Sequence changes in a minibinder against a DUF4136 domain-containing protein

The target is a DUF4136 domain-containing protein from Pseudomonadota.

Target sequence: MKKLYIITLLGLTACADIGTQFTQMSEPNNGERARMRVTANMLVKGIPDSSCINWSKPGAGTIFGGIVGSSGYRGRSLGMPNPNNIALGRHSGEFYLTANQPFTVVLLNTPDSRQKCQIGLTFTPEPQHDYDLLMQTADKDLTHSICSAIIYDITNNQNIPVKAQKAQKCQ

Starting binder: MSKELEELFEKYGDDNVVLVQNALIIKDPKKRGEFLKELLKADKKDEKKLYKKVDKYIEEEEKQ

Folding the sequences together gives this model.
Amino acid sequence: MKKLYIITLLGLTACADIGTQFTQMSEPNNGERARMRVTANMLVKGIPDSSCINWSKPGAGTIFGGIVGSSGYRGRSLGMPNPNNIALGRHSGEFYLTANQPFTVVLLNTPDSRQKCQIGLTFTPEPQHDYDLLMQTADKDLTHSICSAIIYDITNNQNIPVKAQKAQKCQ
Amino acid sequence: MSKELEELFEKYGDDNVVLVQNALIIKDPKKRGEFLKELLKADKKDEKKLYKKVDKYIEEEEKQ
Repeated sequence: MKKLYIITLLGLTACADIGTQFTQMSEPNNGERARMRVTANMLVKGIPDSSCINWSKPGAGTIFGGIVGSSGYRGRSLGMPNPNNIALGRHSGEFYLTANQPFTVVLLNTPDSRQKCQIGLTFTPEPQHDYDLLMQTADKDLTHSICSAIIYDITNNQNIPVKAQKAQKCQ
Repeated sequence: MSKELEELFEKYGDDNVVLVQNALIIKDPKKRGEFLKELLKADKKDEKKLYKKVDKYIEEEEKQ
């Protein structure tokens, strides 16, 4: 009994990270909202209403899935502006965010990818604004890649970079 | 993406992508261009100083 409780408690924290790969990130049902598009060939997970990384937070989950787990919002359209002329389709997804609350997004390599990209960003979306997370990856050689992520405010077809913070683990 | 921006993301990578991201929000194109060139030349171990400098530029523009 005592050993089973200890193993179960330790497993809960590890299961949260793994479990978020199999669970779509939640969207807000009420209140003021913003919209976001992500375009990626990598696993993207998000934590709504958080300024830091904790996969046990309610609503944490997949935004843009890899081969295994949830697809997240892959292929979904909300009719958002496209000033960066991204080829929209199965490699992009649009979803709602709670406005005026910090949002944390984490870009992760997929299990079968040679590209290594582990980027965490936090920003606070404004009500009724539209945001576009653009990722550019390039291989330099078989073991090295260049990873980038830029968040633009694309509200009303503008294209303005947004200030972000490096996302850190919650303490 | 421009070649300069590709070099910046290559240099600063996933550890400091936010530094490049925040440099892009400097509104004055001359100050922005000068700071991006500074990032290209800077020693990566000075990243704390560079974060403070970009925050200062942004704060100064917010007060205008």

All structures and binding effects reported here are computed predictions, not measurements.

Design 1. Our calculations indicate that V18F/I25K strongly disfavors complex formation relative to the starting binder, which remains the incumbent. In binder helix 2, Val18 lies against target Leu121 and Ala164 to Lys166, and Ile25 against target Pro161 to Lys163. The variant has no reliable pose. Phenylalanine may be too bulky, or the new lysine may repel target Lys163.

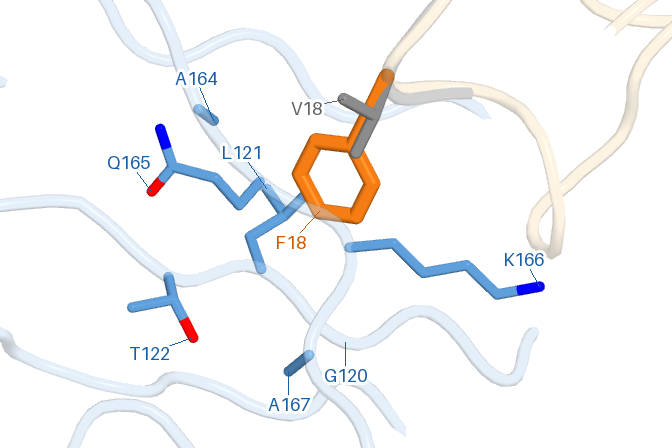
V18F overlaid on the earlier pose near target Leu121 and Lys166, with the old side chain gray, the new orange and target residues blue. Only one of the repeated predictions is pictured each time, with dashes for its possible hydrogen bonds; the discussion ignores those that don't recur across predictions.

Design 2. After D14L/V18L, predicted affinity is much lower than the incumbent's. Binder loop residue Asp14 originally only grazes target Cys117 to Ile119, and the variant cannot be placed with confidence. Leucine keeps position 18 hydrophobic, so any penalty there would probably reflect size or shape.

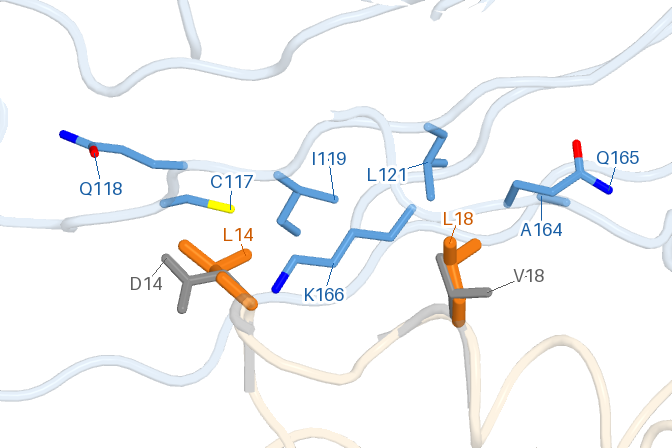
D14L and V18L overlaid on the earlier pose, near target Cys117, Gln118 and Leu121.

Design 3. The D14Y/D15S/I25V variant is predicted to bind more avidly than the incumbent and replaces it. Tyr14 rests against target Lys116 and Cys117, Ser15 keeps the backbone hydrogen bond to target Lys166, and the smaller Val25 still covers target Pro161 to Lys163. The added aromatic packing may help, but no change is tested alone.

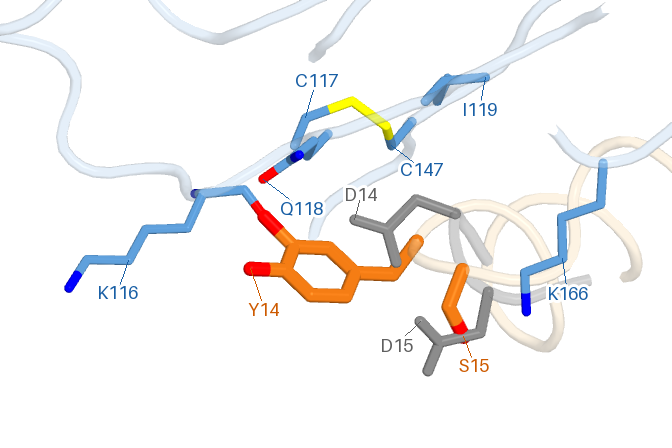
D14Y and D15S with target Lys116, Cys117 and Lys166.

Design 4. Our calculations indicate that Y14D/V18I strongly disfavors complex formation. It removes the ring lying on target Lys116 and Cys117 and enlarges the side chain facing target Leu121, Gln165 and Lys166. Even one extra carbon may crowd that site, although without a dependable pose the cause stays open.

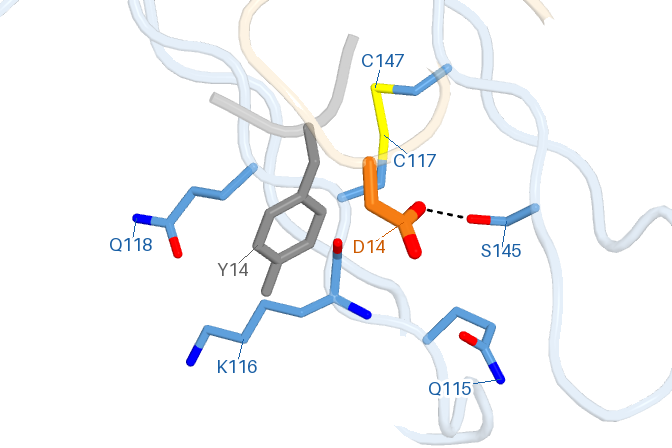
Y14D with target Lys116, Cys117 and Gln118.

Design 5. After F9V/G13I, predicted affinity is much lower, and the binding geometry is uncertain. In the incumbent, Phe9 of helix 1 covers target strand residues Ser148 and Ile150, while loop residue Gly13 skims target Ile119 and Cys147. Valine probably lacks the ring's reach, and isoleucine may restrict a loop that relies on glycine's flexibility.

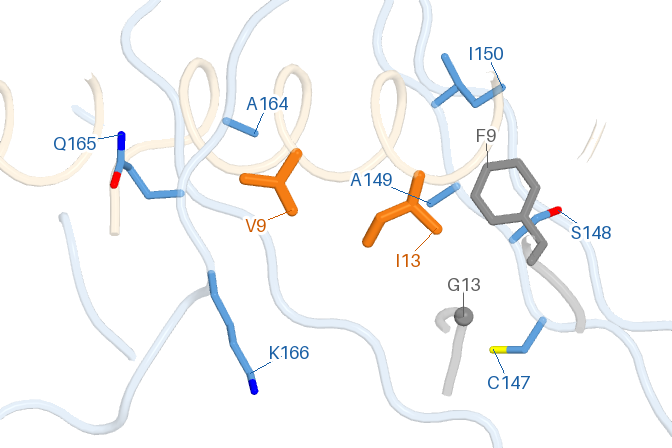
F9V and G13I overlaid on the earlier pose, near target Cys147, Ser148 and Ile150.

Design 6. The V17M/N22Y variant is expected to bind far less avidly than the incumbent. In helix 2, Val17 contacts target Ile119, Ser148 and Ala149, while Asn22 lies against target Lys163 and hydrogen-bonds to the target backbone at Ala164. No trustworthy pose emerges, but both replacements are larger, and tyrosine is unlikely to reproduce the short amide's bond.

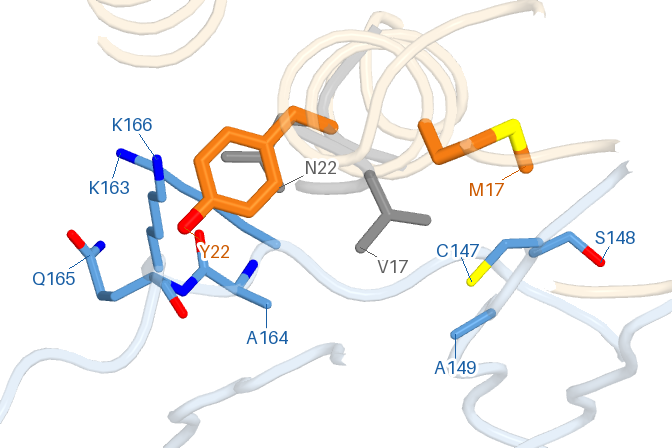
V17M and N22Y overlaid on the earlier pose, near target Ala149, Lys163 and Ala164.

Design 7. Our calculations indicate that Y14D/N22D strongly disfavors complex formation, leaving the new contacts undefined. The ring against target Lys116 and Cys117 is again removed. Aspartate resembles Asn22 in shape but lacks its hydrogen-bond donor, which the target backbone at Ala164 may require.

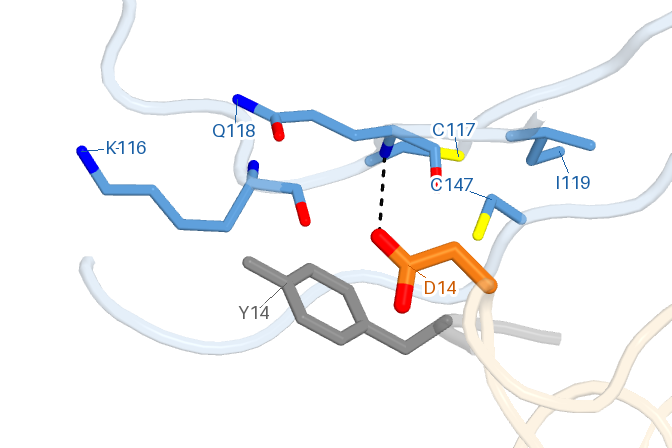
Y14D with target Lys116 to Ile119 and Cys147.

Design 8. After Y14F/E47K/I58V, predicted affinity is much lower, with no well-defined complex. Position 14 loses its hydroxyl. In the incumbent's helix 4, Glu47 lightly touches target Lys166 and Ile58 leans on target Lys163. Charge reversal beside one lysine and reduced packing against the other are both plausible costs.

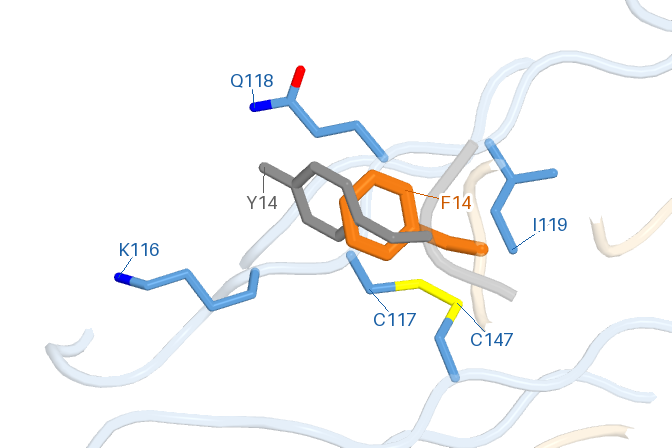
Y14F with target Lys116, Cys117 and Gln118.

Design 9. The V18N/D55W variant is predicted to bind far less avidly than the incumbent, and its placement is unresolved. A polar amide replaces the valine against target Leu121, and tryptophan cannot keep the salt bridge from Asp55 in helix 4 to target Lys163. Either change could account for the decline.

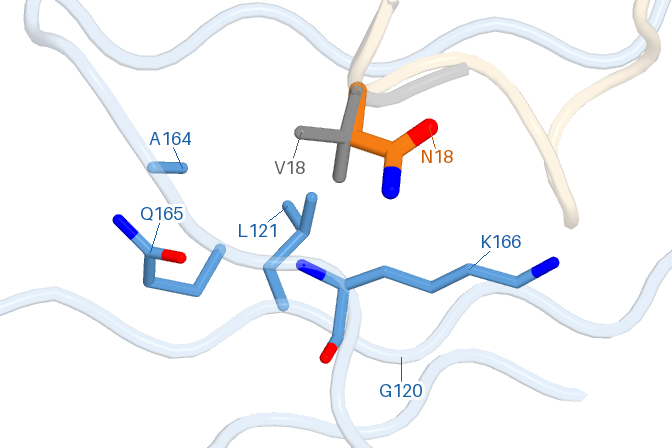
V18N overlaid on the earlier pose, near target Leu121, Gln165 and Lys166.

Design 10. Our calculations indicate that E6L/S15D favors complex formation, and this design becomes the incumbent. Leu6 in helix 1 contacts target Ile146, as glutamate did, and Asp15 retains the backbone hydrogen bond to target Lys166. These unchanged contacts do not explain the gain, although leucine may better suit the nonpolar isoleucine, and aspartate the positive lysine.

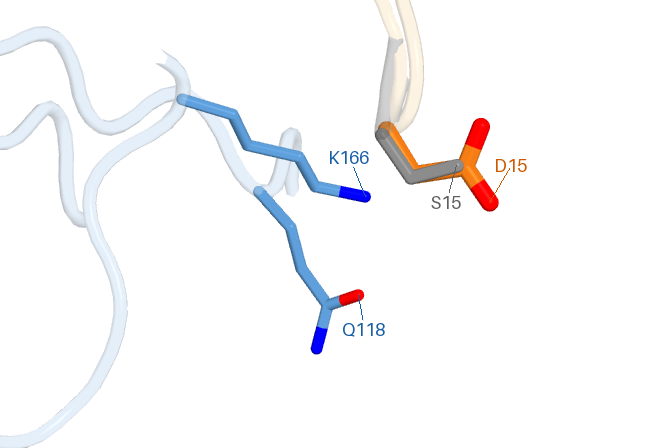
S15D with target Gln118 and Lys166.

Design 11. After M1T/E10Y/G13T, predicted affinity is much lower. Thr1 replaces a marginal terminal contact with no lasting one. Tyr10 in helix 1 lies against target Lys140, Ser145 and Ile146 but forfeits Glu10's salt bridge to that lysine. Thr13 and Tyr14 gain hydrogen bonds to the target backbone at Cys147, while binder Phe9, Tyr14 and Asp15 lose interactions with target Ser148, Lys116 and Lys166, respectively. The new bonds apparently do not offset these losses.

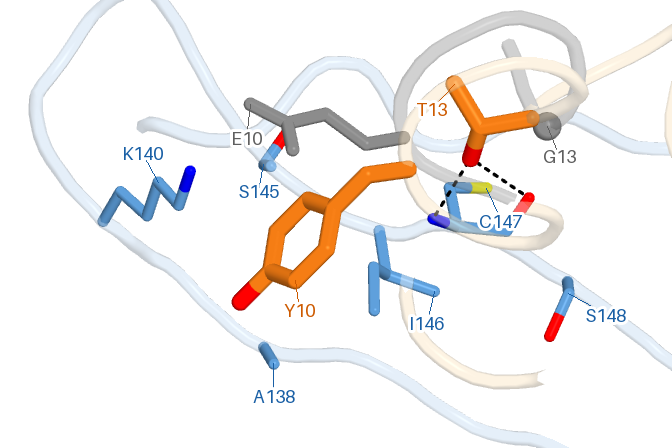
E10Y and G13T with target Lys140, Ile146 and Cys147.

Design 12. The M1N/Y14L variant is expected to bind less avidly than the incumbent. Met1 only brushes target Gln136 and Ser148, and Asn1 makes no persistent contact. Leu14 touches target Cys117 and Cys147 but lacks Tyr14's packing against target Lys116 and its main-chain hydrogen bond with target Gln118, making the loop the likelier source of the loss.

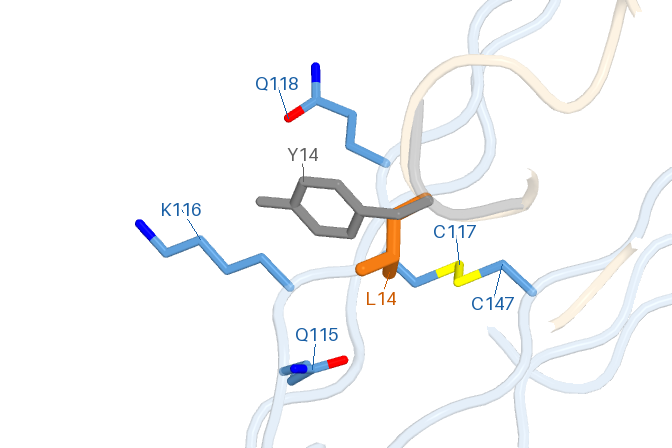
Y14L with target Lys116, Cys117, Gln118 and Cys147.

Design 13. Our calculations indicate that Y14D/D15E favors complex formation, and both changes are carried forward. Asp14 contacts target Cys117 and Gln118, hydrogen-bonding to the latter's backbone. Glu15 keeps the backbone bond to target Lys166, although Val17 loses touch with target Ser148. A more acidic loop may complement the nearby target lysines. Y14D also appears in designs 4 and 7, which points to V18I and N22D as the liabilities there, though the backgrounds differ.

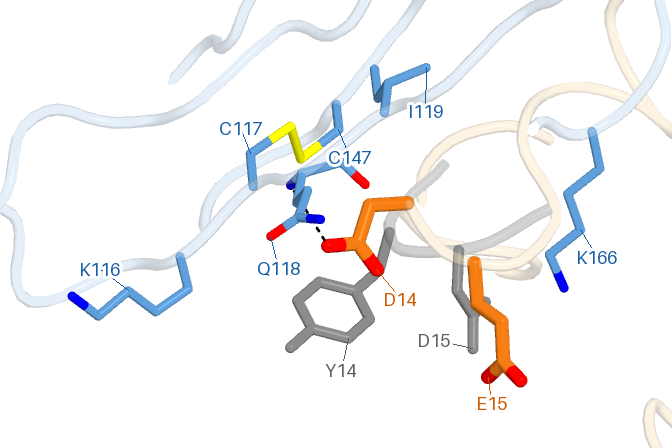
Y14D and D15E with target Cys117, Gln118 and Lys166.

Design 14. After F9I/L24F, predicted affinity is much lower than the new incumbent's. Phe9 and helix 2 residue Leu24 both touch target Ile150, and neither replacement does: Ile9 meets target Ile146 and Ser148, and Phe24 only target Pro161. Binder Leu5 now reaches target Ile150, apparently without compensating, and Glu10 loses its salt bridge to target Lys140.

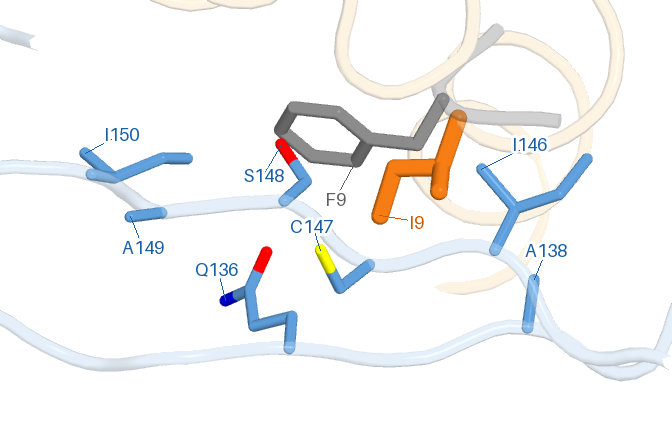
F9I with target Ile146, Ser148 and Ile150.

Design 15. The D14N/V18A/L24A variant is predicted to bind far less avidly than the incumbent. Asn14 loses the hydrogen bond to target Gln118, Ala18 no longer reaches target Lys166, and Ala24 falls short of target Ile150. Glu15's backbone bond also disappears. Thinner packing and lost bonds seem to outweigh a new salt bridge from binder Glu47 to target Lys166.

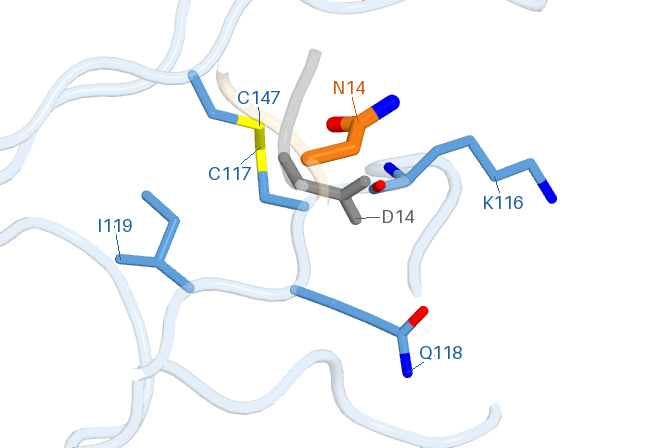
D14N with target Cys117, Gln118 and Ile119.

Design 16. Our calculations indicate that L6I/V17T/A42S strongly disfavors complex formation. Ile6 gives up a faint contact with target Ile146, and binder loop position 42 stays off the interface. Thr17 still touches target Ile119 but trades packing against target Ala149 for a hydrogen bond to its backbone. A hydroxyl may be costly in this nonpolar patch, and Glu10 again loses its bridge to target Lys140.

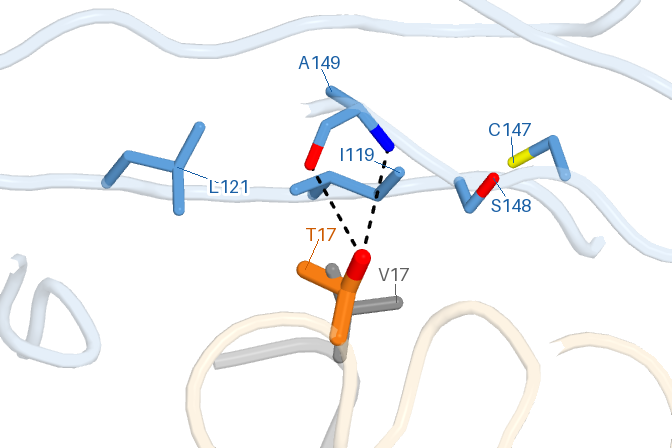
V17T with target Ile119, Leu121 and Ala149.

Design 17. After F9M/D55Y, predicted affinity is much lower. Met9 contacts target Ser148, but both it and Leu24 miss target Ile150. Tyr55 exchanges the salt bridge with target Lys163 for a hydrogen bond to the target backbone at Ala164, and Asn22 no longer rests on that lysine. Losses at either site could be responsible.

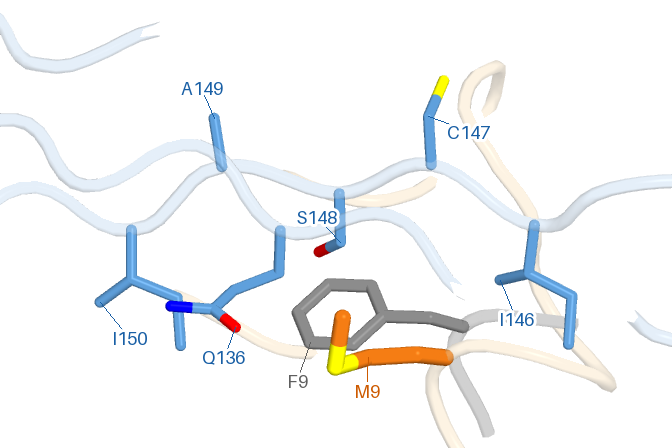
F9M with target Ile146, Ser148 and Ile150.

Design 13 is the best overall. It differs from the start by E6L/D15E/I25V and is predicted to bind much more strongly, with a confidently modelled interface.

Final binder: MSKELLELFEKYGDENVVLVQNALVIKDPKKRGEFLKELLKADKKDEKKLYKKVDKYIEEEEKQ

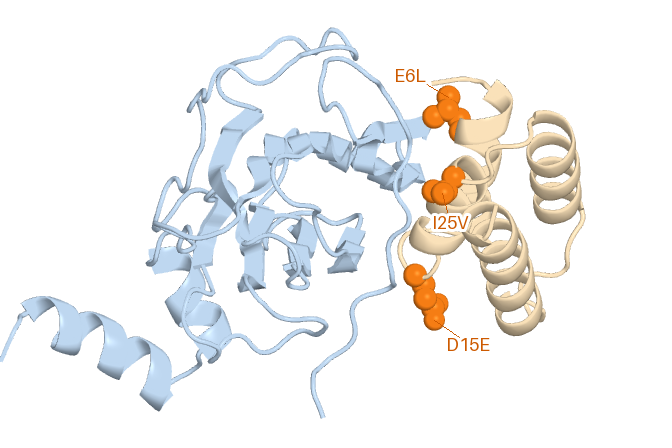
The final complex, with the target pale blue, the binder pale orange and the side chains changed by E6L/D15E/I25V as orange spheres.

The predictions favor closely fitted nonpolar side chains over the target's strands and adjoining loop. Binder Phe9 and Leu24 cover target Ile150, Val17 meets target Ile119 and Ala149, Val18 lies against target Gln165 and Lys166, and Val25 spans target Pro161 to Lys163. Leucine is retained at position 6, near target Ile146.

The favored polar groups pair with the target's backbone and lysines. The amides of binder Gln21 and Asn22 bond to the target backbone at Val162 and Ala164, and the acidic loop residues Asp14 and Glu15 engage target Gln118 and Lys166. Binder Glu10 and Asp55 form salt bridges to target Lys140 and Lys163, with binder Ile58 packed against the latter.

The predictions argue against replacing Phe9 or Gly13, altering the size or polarity of Val17, Val18 or Leu24, removing the Asn22 amide, losing either salt bridge, or adding lysines near the target's own. Because every design combines changes, these preferences at individual positions remain inferences.